# Mutating a minibinder against a copper-binding helical bundle

The target is a four-helix bundle copper-binding protein from Cohnella candidum, possibly one domain of it: MDDAALQNCIRECMQCVQACNRCYYSCLNEEDPGMMKDCIRLDRECASICFYAADALSRGTPFSASIAELCAQICDACGEECARHEHEHCKRCAEVCRSCAEACRRIAAPAA

The starting design is a three-helix minibinder of 63 residues: SSEAEEFIRLIREIEEKVAKLSPEQRKEFYRYVDDLHASGELSAREIVREALRKAEEMLRRNQ

Structure prediction before any mutation:
């Protein structure tokens, strides 16, 4: 496994934890929480898997590829949901989620 | 519980079981998991579920 790609993925996951948690808090304070329900749910799920991924990848888990695969899927879902909203916290979260998913896919991909 | 929570729970359960294996058994387990990933035939969830089954099988051999 490429160590530079692994370290980058860990860094991206931690940044994603921060962005999703900030988005989660901001969504709870919006005027229409019903419109934000999916964003709130996915922010929590994405932050949870990214936090776990950063921890597990740092420890040298044998499940690196599987963890990264799921993390990328959840980051994609969270990013897509957040991108549907015009709030600045949603736009920022969507961009961070997209970057993290790309980093996770590099870890999940089979060796060529 | 969410998809992420279940996935994490399964891996933690595997880790607890693997900690009870001998060093030789852990080496066998890791090789098995590496082979699952290399096959390209299983999703992440399928790999984790199969790895749990394997860890349980190996612990039963110790009884």
């Amino acid at each position: 496994m490429d160590d530079a790609a692994l370290q980058n993925c860990i860094r991206e996951c931690m940044q994603c934890v921060q962005a999703c948690n900030r988005c989660y808090y901001s969504c709870l304070n919006e005027e229409d929480p019903g419109m934000m329900k999916d964003c709130i749910r996915l922010d929590r799920e994405c932050a949870s898997i990214c936090f776990y991924a950063a921890d597990a990848l740092s420890r040298g888990t044998p499940f690196s590829a599987s963890i990264a695969e799921l993390c990328a899927q959840i980051c994609d879902a969270c990013g897509e949901e957040c991108a549907r909203h015009e709030h600045e916290h949603c736009k920022r979260c969507a961009e961070v989620c997209r970057s993290c998913a790309e980093a996770c896919r590099r870890i999940a991909a089979p060796a060529a | 519980s969410s998809e992420a929570e279940e996935f994490i729970r399964l891996i933690r359960e595997i880790e607890e079981k693997v900690a009870k294996l001998s060093p030789e058994q852990r080496k066998e387990f890791y090789r098995y998991v590496d082979d699952l990933h290399a096959s390209g035939e299983l999703s992440a969830r399928e790999i984790v579920r199969e790895a749990l089954r394997k860890a349980e099988e190996m612990l039963r051999r110790n009884q």

The site on the target combines the hydrophobic helical residues I49, Y52, A65, I67, L70 and I74 with P62 and F63 in a loop. Its polar and charged residues include E45, S48, R59, S64, S66 and E69.

All structures and binding effects here are model predictions, and experiments might show something different. Each variant is built on the current lead, initially the starting design, and its mutations are dropped unless it takes the lead. Mutated residues always belong to the binder, and the residues they contact belong to the target.

## 1. F7→Y and E15→D

In helix 1, F7 lies against the target's S66, I67 and L70, while E15 forms a salt bridge with R59. Against the target, the doubly mutated form is predicted to perform far worse than the current lead.

No reliable bound arrangement emerges. Tyrosine may push a hydroxyl into a largely nonpolar patch, and the shorter aspartate may fail to reach R59, but the two effects cannot be separated.

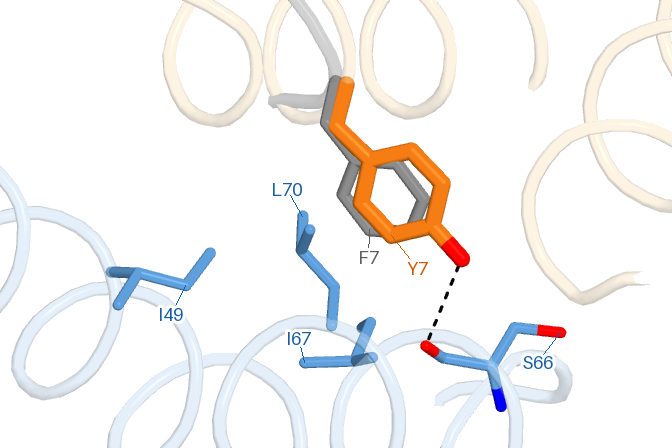
F7→Y beside target I49, S66, I67 and L70, with the old side chain gray, the new one orange and target residues blue. The close-ups each come from a single predicted structure, whose polar contacts are dashed; some don't hold up in repeat predictions, and the text doesn't count them.

## 2. E3→D, A44→M and I47→F

E3 in helix 1 touches L70 and sits near the like-charged target E45. In helix 3, A44 contacts S66 and E69, with a backbone hydrogen bond to the latter, and I47 grazes S66. For this set, the predicted binding verdict is strongly unfavorable.

The complex again cannot be modelled with confidence. Two larger side chains on helix 3 may crowd the surface around target S66.

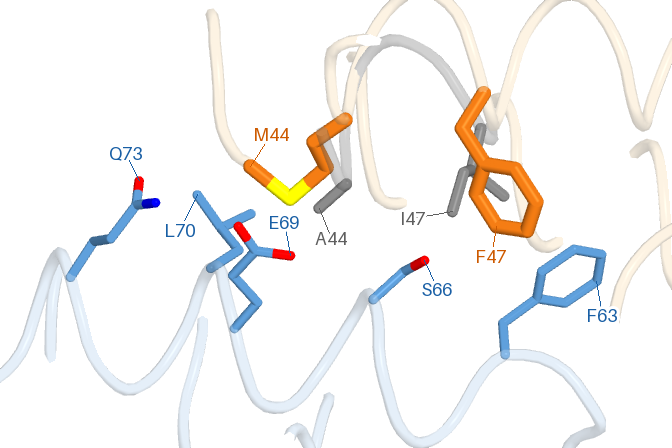
A44→M and I47→F near target F63, S66, E69 and L70.

## 3. I11→V and I14→M

Both positions are in helix 1, where I11 spans the target's Y52, F63 and I67, and I14 rests on F63. The variant's predicted affinity sinks far below that of the current lead.

M14 keeps F63, but V11 retains only Y52. The binder's H37 also leaves F63, despite small gains along helix 1. Valine, one carbon shorter than isoleucine, plausibly underfills this hydrophobic patch, although M14 may contribute.

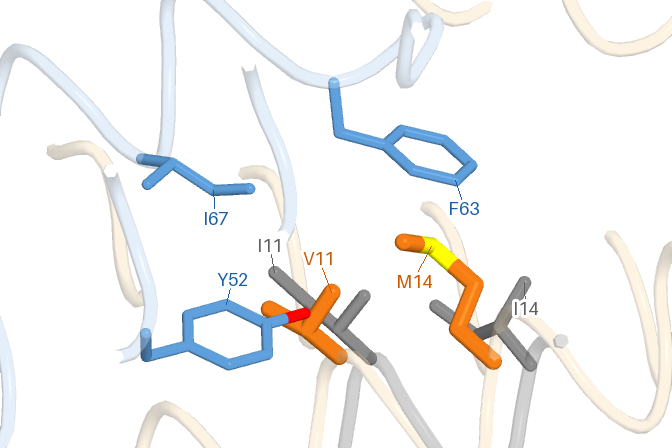
I11→V and I14→M with target Y52, F63 and I67.

## 4. R12→Q and R45→L

The binder's R12, in helix 1, brushes Y52, and its R45, in helix 3, brushes L70 and Q73. The mutated form is predicted to bind far less well than the current lead.

Neither replacement holds a contact. The binder also loses the packing of H37 on F63 and the backbone bond from A44 to E69. Such marginal residues hardly explain so large a drop, though removing two positive charges near the acidic E45 and E69 of the target could matter.

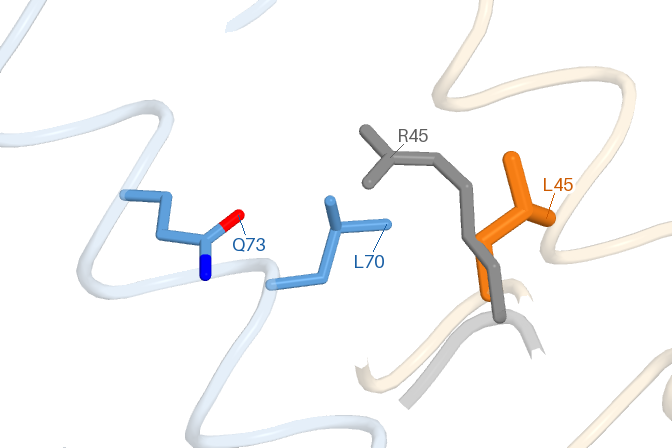
R45→L near target L70 and Q73.

## 5. Y30→F and A44→T

Y30 in helix 2 leans on P62, and A44 meets S66 and E69. The computed verdict on this pair is strongly unfavorable.

F30 preserves the P62 contact, whereas T44 keeps only S66, giving up both the packing and the hydrogen bond with E69. The binder's A4 also loses I49. Threonine may sit poorly here, but the missing hydroxyl at position 30 could share the blame.

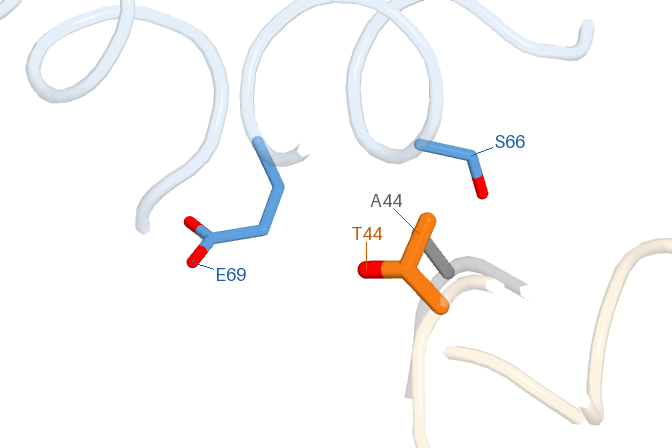
A44→T beside target S66 and E69.

## 6. A4→V, I14→L and E15→D

Early in helix 1, A4 touches target E45 and I49 and makes a backbone hydrogen bond to E45. I14 contacts F63, and E15 pairs with R59. Predicted affinity falls far below that of the current lead.

V4 leaves E45 for S48, I49 and I74, and L14 stays on F63. D15 forms no salt bridge, while the binder's I11 and H37 both lose F63. The broken charge pair and thinner cover of F63 are plausible causes.

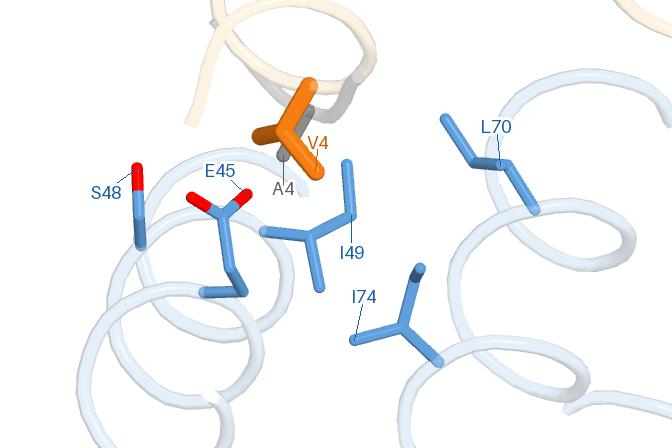
A4→V among target E45, S48, I49 and I74.

## 7. H37→Q and A44→P

H37 in helix 2 packs against F63 and A65 and hydrogen-bonds to S66. A44 contacts S66 and E69 from the start of helix 3. Against the target, this form is predicted to perform better than the current lead, and both mutations are carried forward.

Q37 keeps the histidine's contacts and adds hydrogen bonds to the backbone of P62 and S66. P44 loses the backbone bond to E69 but extends its packing to L70, and the binder's V48 now reaches F63. A flexible amide suits exposed backbone groups, and proline is well tolerated in a helix's first turn, so either mutation could supply the gain.

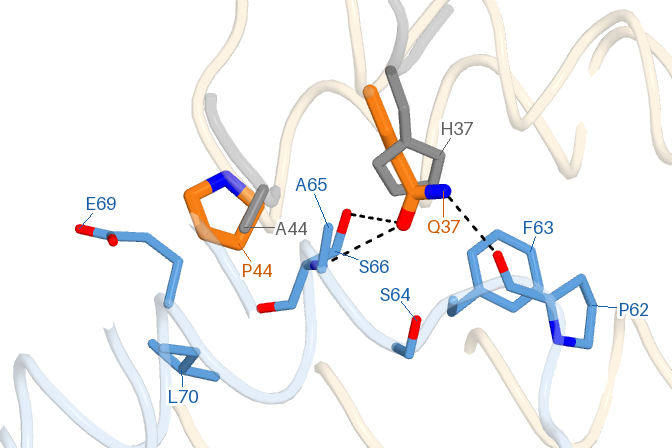
H37→Q and A44→P with target P62, F63, A65, S66, E69 and L70.

## 8. A4→V and A51→Y

A4 contacts target E45 and I49, while A51 in helix 3 sits against F63. For this combination, the modelled binding verdict is strongly unfavorable.

V4 touches E45, S48 and I49, and Y51 keeps F63 while adding a hydrogen bond to S66. However, the binder shifts on the target, pulling E3 off L70 and F7 off S66. The tyrosine is probably too large for the space alanine occupied.

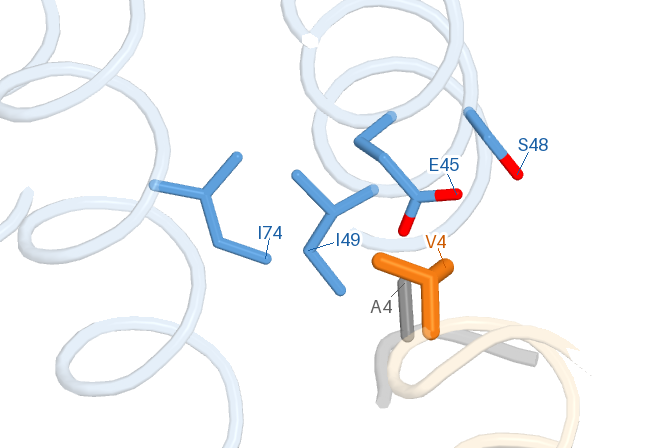
A4→V beside target E45, S48, I49 and I74.

## 9. I8→L and P44→L

I8 in helix 1 contacts I49 and Y52, and P44 contacts S66, E69 and L70. The variant's expected affinity lies far below that of the current lead.

Both leucines keep the same partners, although the binder's E3 loses L70 and A4 trades its hydrogen bond to target E45 for contact with L70. These changes explain little. Side-chain shape, or the loss of proline's rigidity, may be responsible.

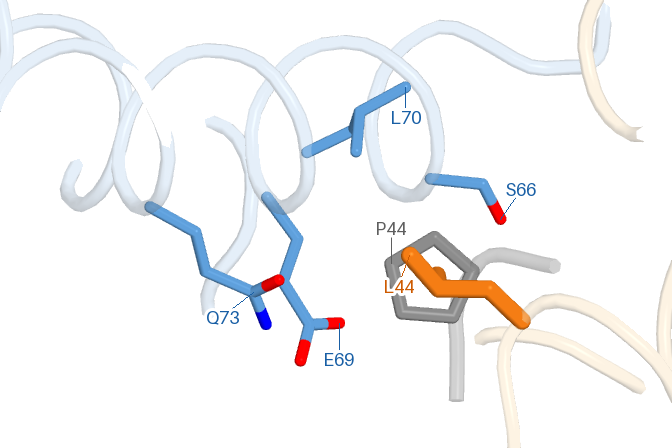
P44→L near target S66, E69, L70 and Q73.

## 10. E15→I and F29→M

E15 supplies the salt bridge to R59, and F29 in helix 2 touches F63. This form is predicted to perform worse than the current lead.

Neither new side chain maintains contact with the target. Isoleucine cannot pair with arginine, and methionine removes an aromatic neighbor of F63, so both losses may count.

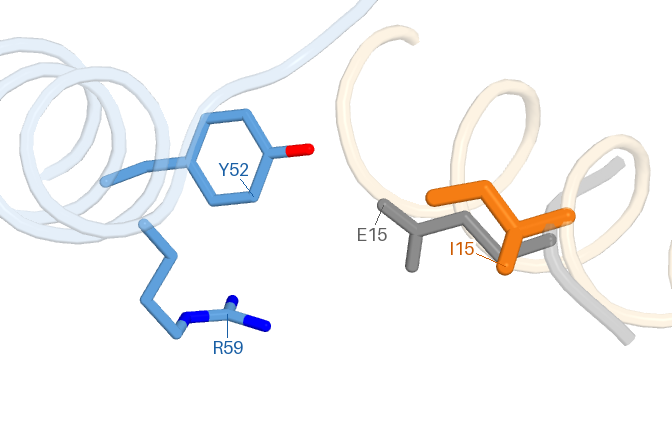
E15→I near target Y52 and R59.

## 11. E3→Y, I8→H and I14→V

Along helix 1, E3 touches L70 near target E45, I8 contacts I49 and Y52, and I14 contacts F63. The predicted verdict on these mutations is strongly unfavorable.

Y3 keeps L70 without the charge repulsion, and V14 keeps F63, but H8 loses I49. The binder's A4 also parts from E45, and F29 from F63. A polar histidine on this hydrophobic face is a reasonable suspect, though it is not tested alone.

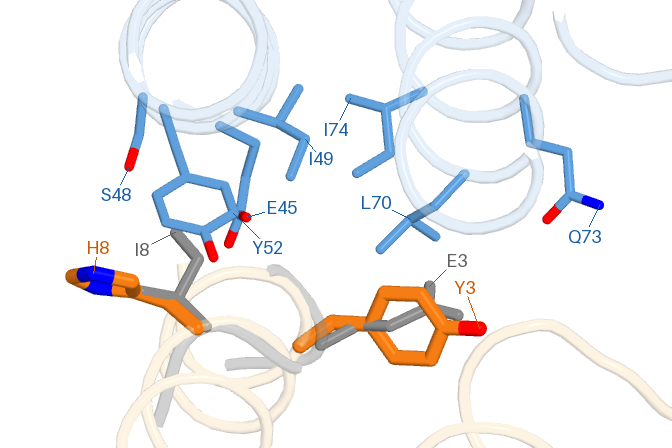
I8→H and E3→Y near target E45, I49, Y52 and L70.

## 12. A4→V, I14→V and I47→V

A4 contacts target E45 and I49, I14 rests on F63, and I47 only skims S66. Predicted affinity rises above that of the current lead, and all three mutations are carried forward.

V4 lies against S48 and I49, V14 retains F63, and V47 newly packs against F63. The binder's E3 moves away from E45 and L70, and I8 loses I49. A closer fit around F63 and less charge repulsion may explain the gain. A4→V and I14→V also occur in poorer variants, so their effects may depend on the accompanying mutations.

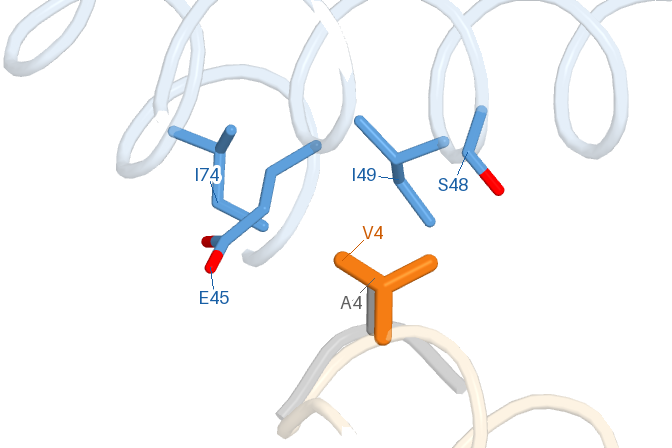
A4→V with target E45, S48, I49 and I74.

## 13. F7→M, E15→M and Y30→F

F7 now contacts I67 and L70, E15 pairs with R59, and Y30 touches P62. Against the target, this form is predicted to perform worse than the current lead.

M7 exchanges I67 for S66, M15 touches P62 instead of R59, and F30 stays on P62. Losing both the salt bridge and the aromatic packing on I67 likely outweighs the new contacts.

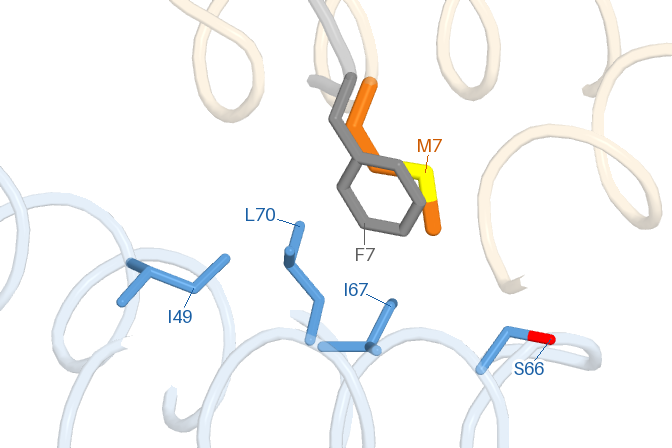
F7→M beside target I49, S66, I67 and L70.

## 14. I11→V, K20→R and V48→A

I11 spans Y52, F63 and I67, and V48 in helix 3 contacts F63. K20, late in helix 1, has no lasting partner. The computed binding verdict is strongly unfavorable.

V11 loses I67, A48 scarcely reaches F63, and R20 stays clear of the target. The binder's V4 also loses S48, while E3 regains L70. Shortening two side chains probably loosens the hydrophobic center of the interface.

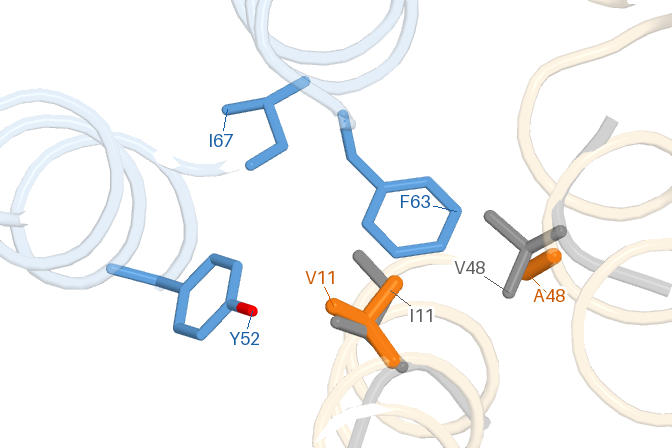
I11→V and V48→A with target Y52, F63 and I67.

## 15. V18→A and D34→R

V18 in helix 1 makes no consistent target contact, and D34 in helix 2 grazes P62. The variant's predicted affinity stays about level with that of the current lead, which is retained.

A18 remains out of contact, and R34 likewise only grazes P62. Both positions seem peripheral enough to tolerate these changes, even a charge reversal.

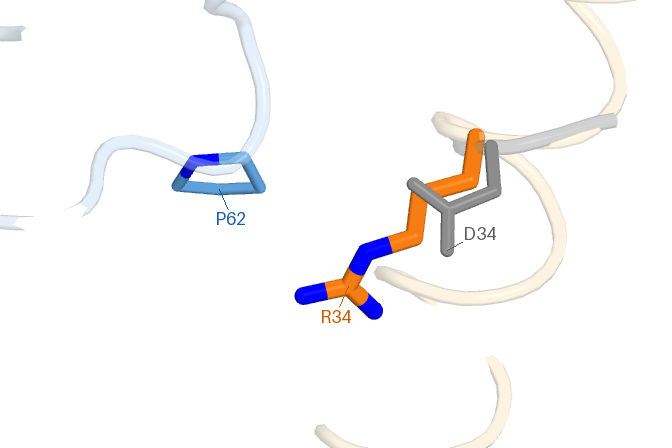
D34→R near target P62.

## 16. I11→V and V48→A

This pair from variant 14 returns with K20 unchanged, again replacing I11, which meets Y52, F63 and I67, and V48, which meets F63. The mutated form is predicted to bind less well than the current lead.

As before, V11 loses I67 and A48 nearly loses F63, supporting the idea that these positions need their bulk. The binder's S1 gains a backbone hydrogen bond to target E45. The drop is smaller than with K20→R included, a difference that direct contacts at position 20 cannot explain.

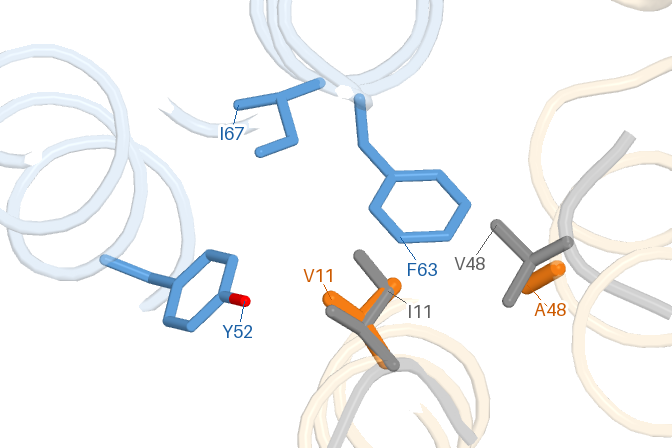
I11→V and V48→A beside target Y52, F63 and I67.

## 17. F7→I and I11→W

F7 covers I67 and L70, one helical turn from I11 on Y52, F63 and I67. For this pair, the predicted binding verdict is strongly unfavorable.

I7 keeps only L70, while W11 spreads over I49, Y52, F63, S66, I67 and L70. Helix 1 gains further contacts, but the binder's V48 loses F63 and V4 loses S48. The tryptophan may wedge helix 3 away from the target loop, so broader contact need not mean a better fit.

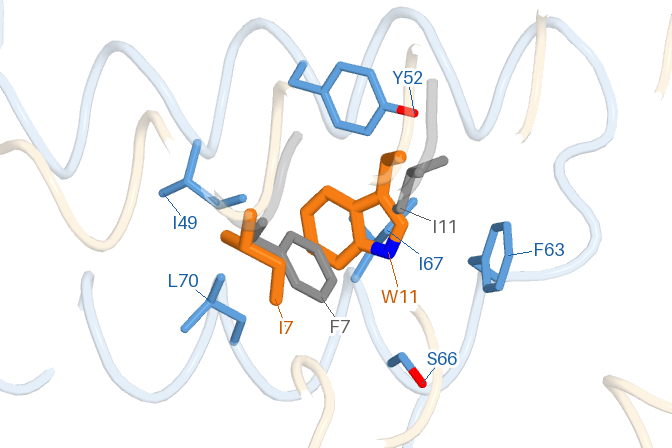
I11→W and F7→I among target I49, Y52, F63, I67 and L70.

## 18. F7→R and V48→I

F7 contacts I67 and L70, and V48 contacts F63. Expected affinity sinks far below that of the current lead.

The prediction yields no dependable binding arrangement. Placing a charged arginine on nonpolar residues is the likelier cause, although the larger I48 could also crowd F63.

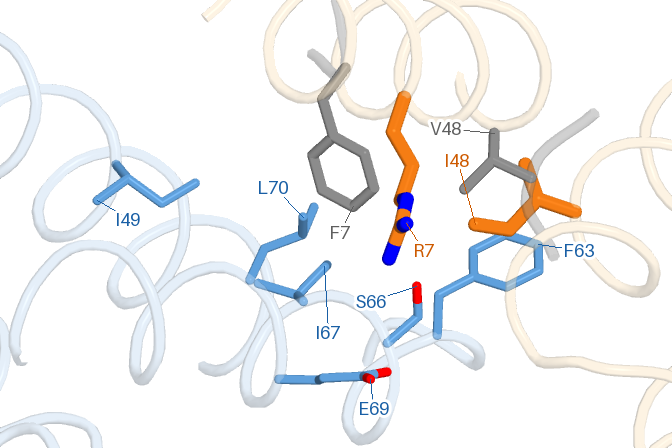
F7→R and V48→I near target I49, F63, I67 and L70.

## 19. D34→R and R49→Q

D34 lightly touches P62, and the binder's R49 in helix 3 has no stable target partner. This form is predicted to perform on a par with the current lead, which is retained.

Neither R34 nor Q49 holds a contact, consistent with both positions lying outside the working interface.

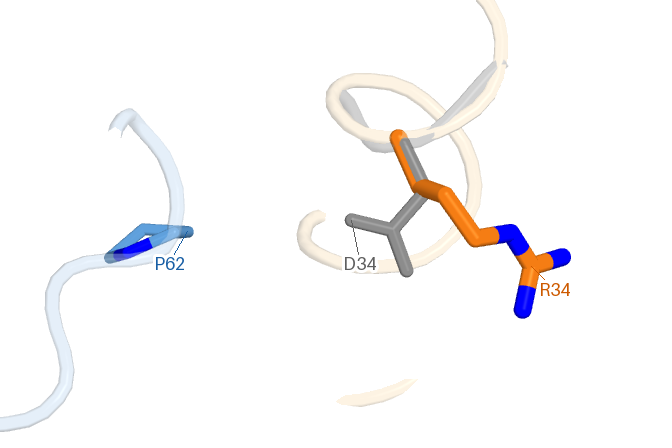
D34→R in the vicinity of target P62.

## The final design and what the target favors

The best design is variant 12, which carries A4→V, I14→V, H37→Q, A44→P and I47→V. Its interface is modelled with confidence, and it is predicted to bind far better than the starting design.

Its sequence is: SSEVEEFIRLIREVEEKVAKLSPEQRKEFYRYVDDLQASGELSPREVVREALRKAEEMLRRNQ

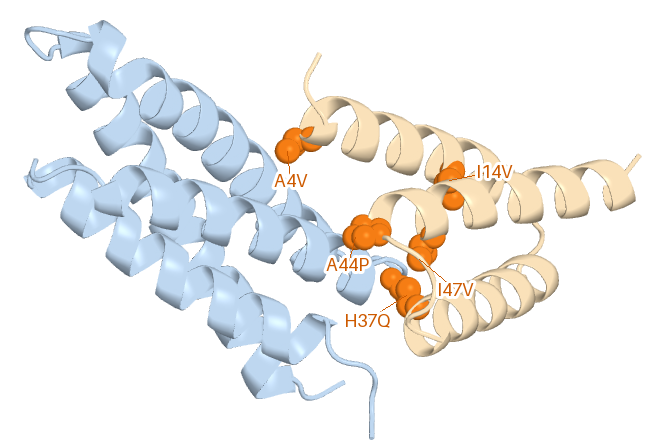
The final complex, with the target pale blue, the binder pale orange and side chains that differ from the start as orange spheres.

The predictions favor a close hydrophobic enclosure of the target's F63, built from all three binder helices through I11, V14, V33, V47, V48 and A51. Along helix 1, they favor phenylalanine at position 7 against I67 and L70, and isoleucine at 11 to span Y52, F63 and I67. The binder's V4 and I8 extend this nonpolar face to target I49 and Y52.

At the edges, the favored residues are glutamate at 15, long enough to reach R59, and glutamine at 37, which hydrogen-bonds to P62 and S66. Proline at 44 fits against S66, E69 and L70, and tyrosine at 30 rests on P62. Binder positions 18, 34 and 49 tolerate the substitutions tried.

Because mutations are always tested in groups, individual assignments remain inferences. With that limit, the predictions argue against polar or charged side chains at 7 and 8, against shrinking 11 or 48, and against large aromatics at 11, 47 or 51. They also disfavor giving up the salt bridge to R59 or removing the binder's R12 and R45 together.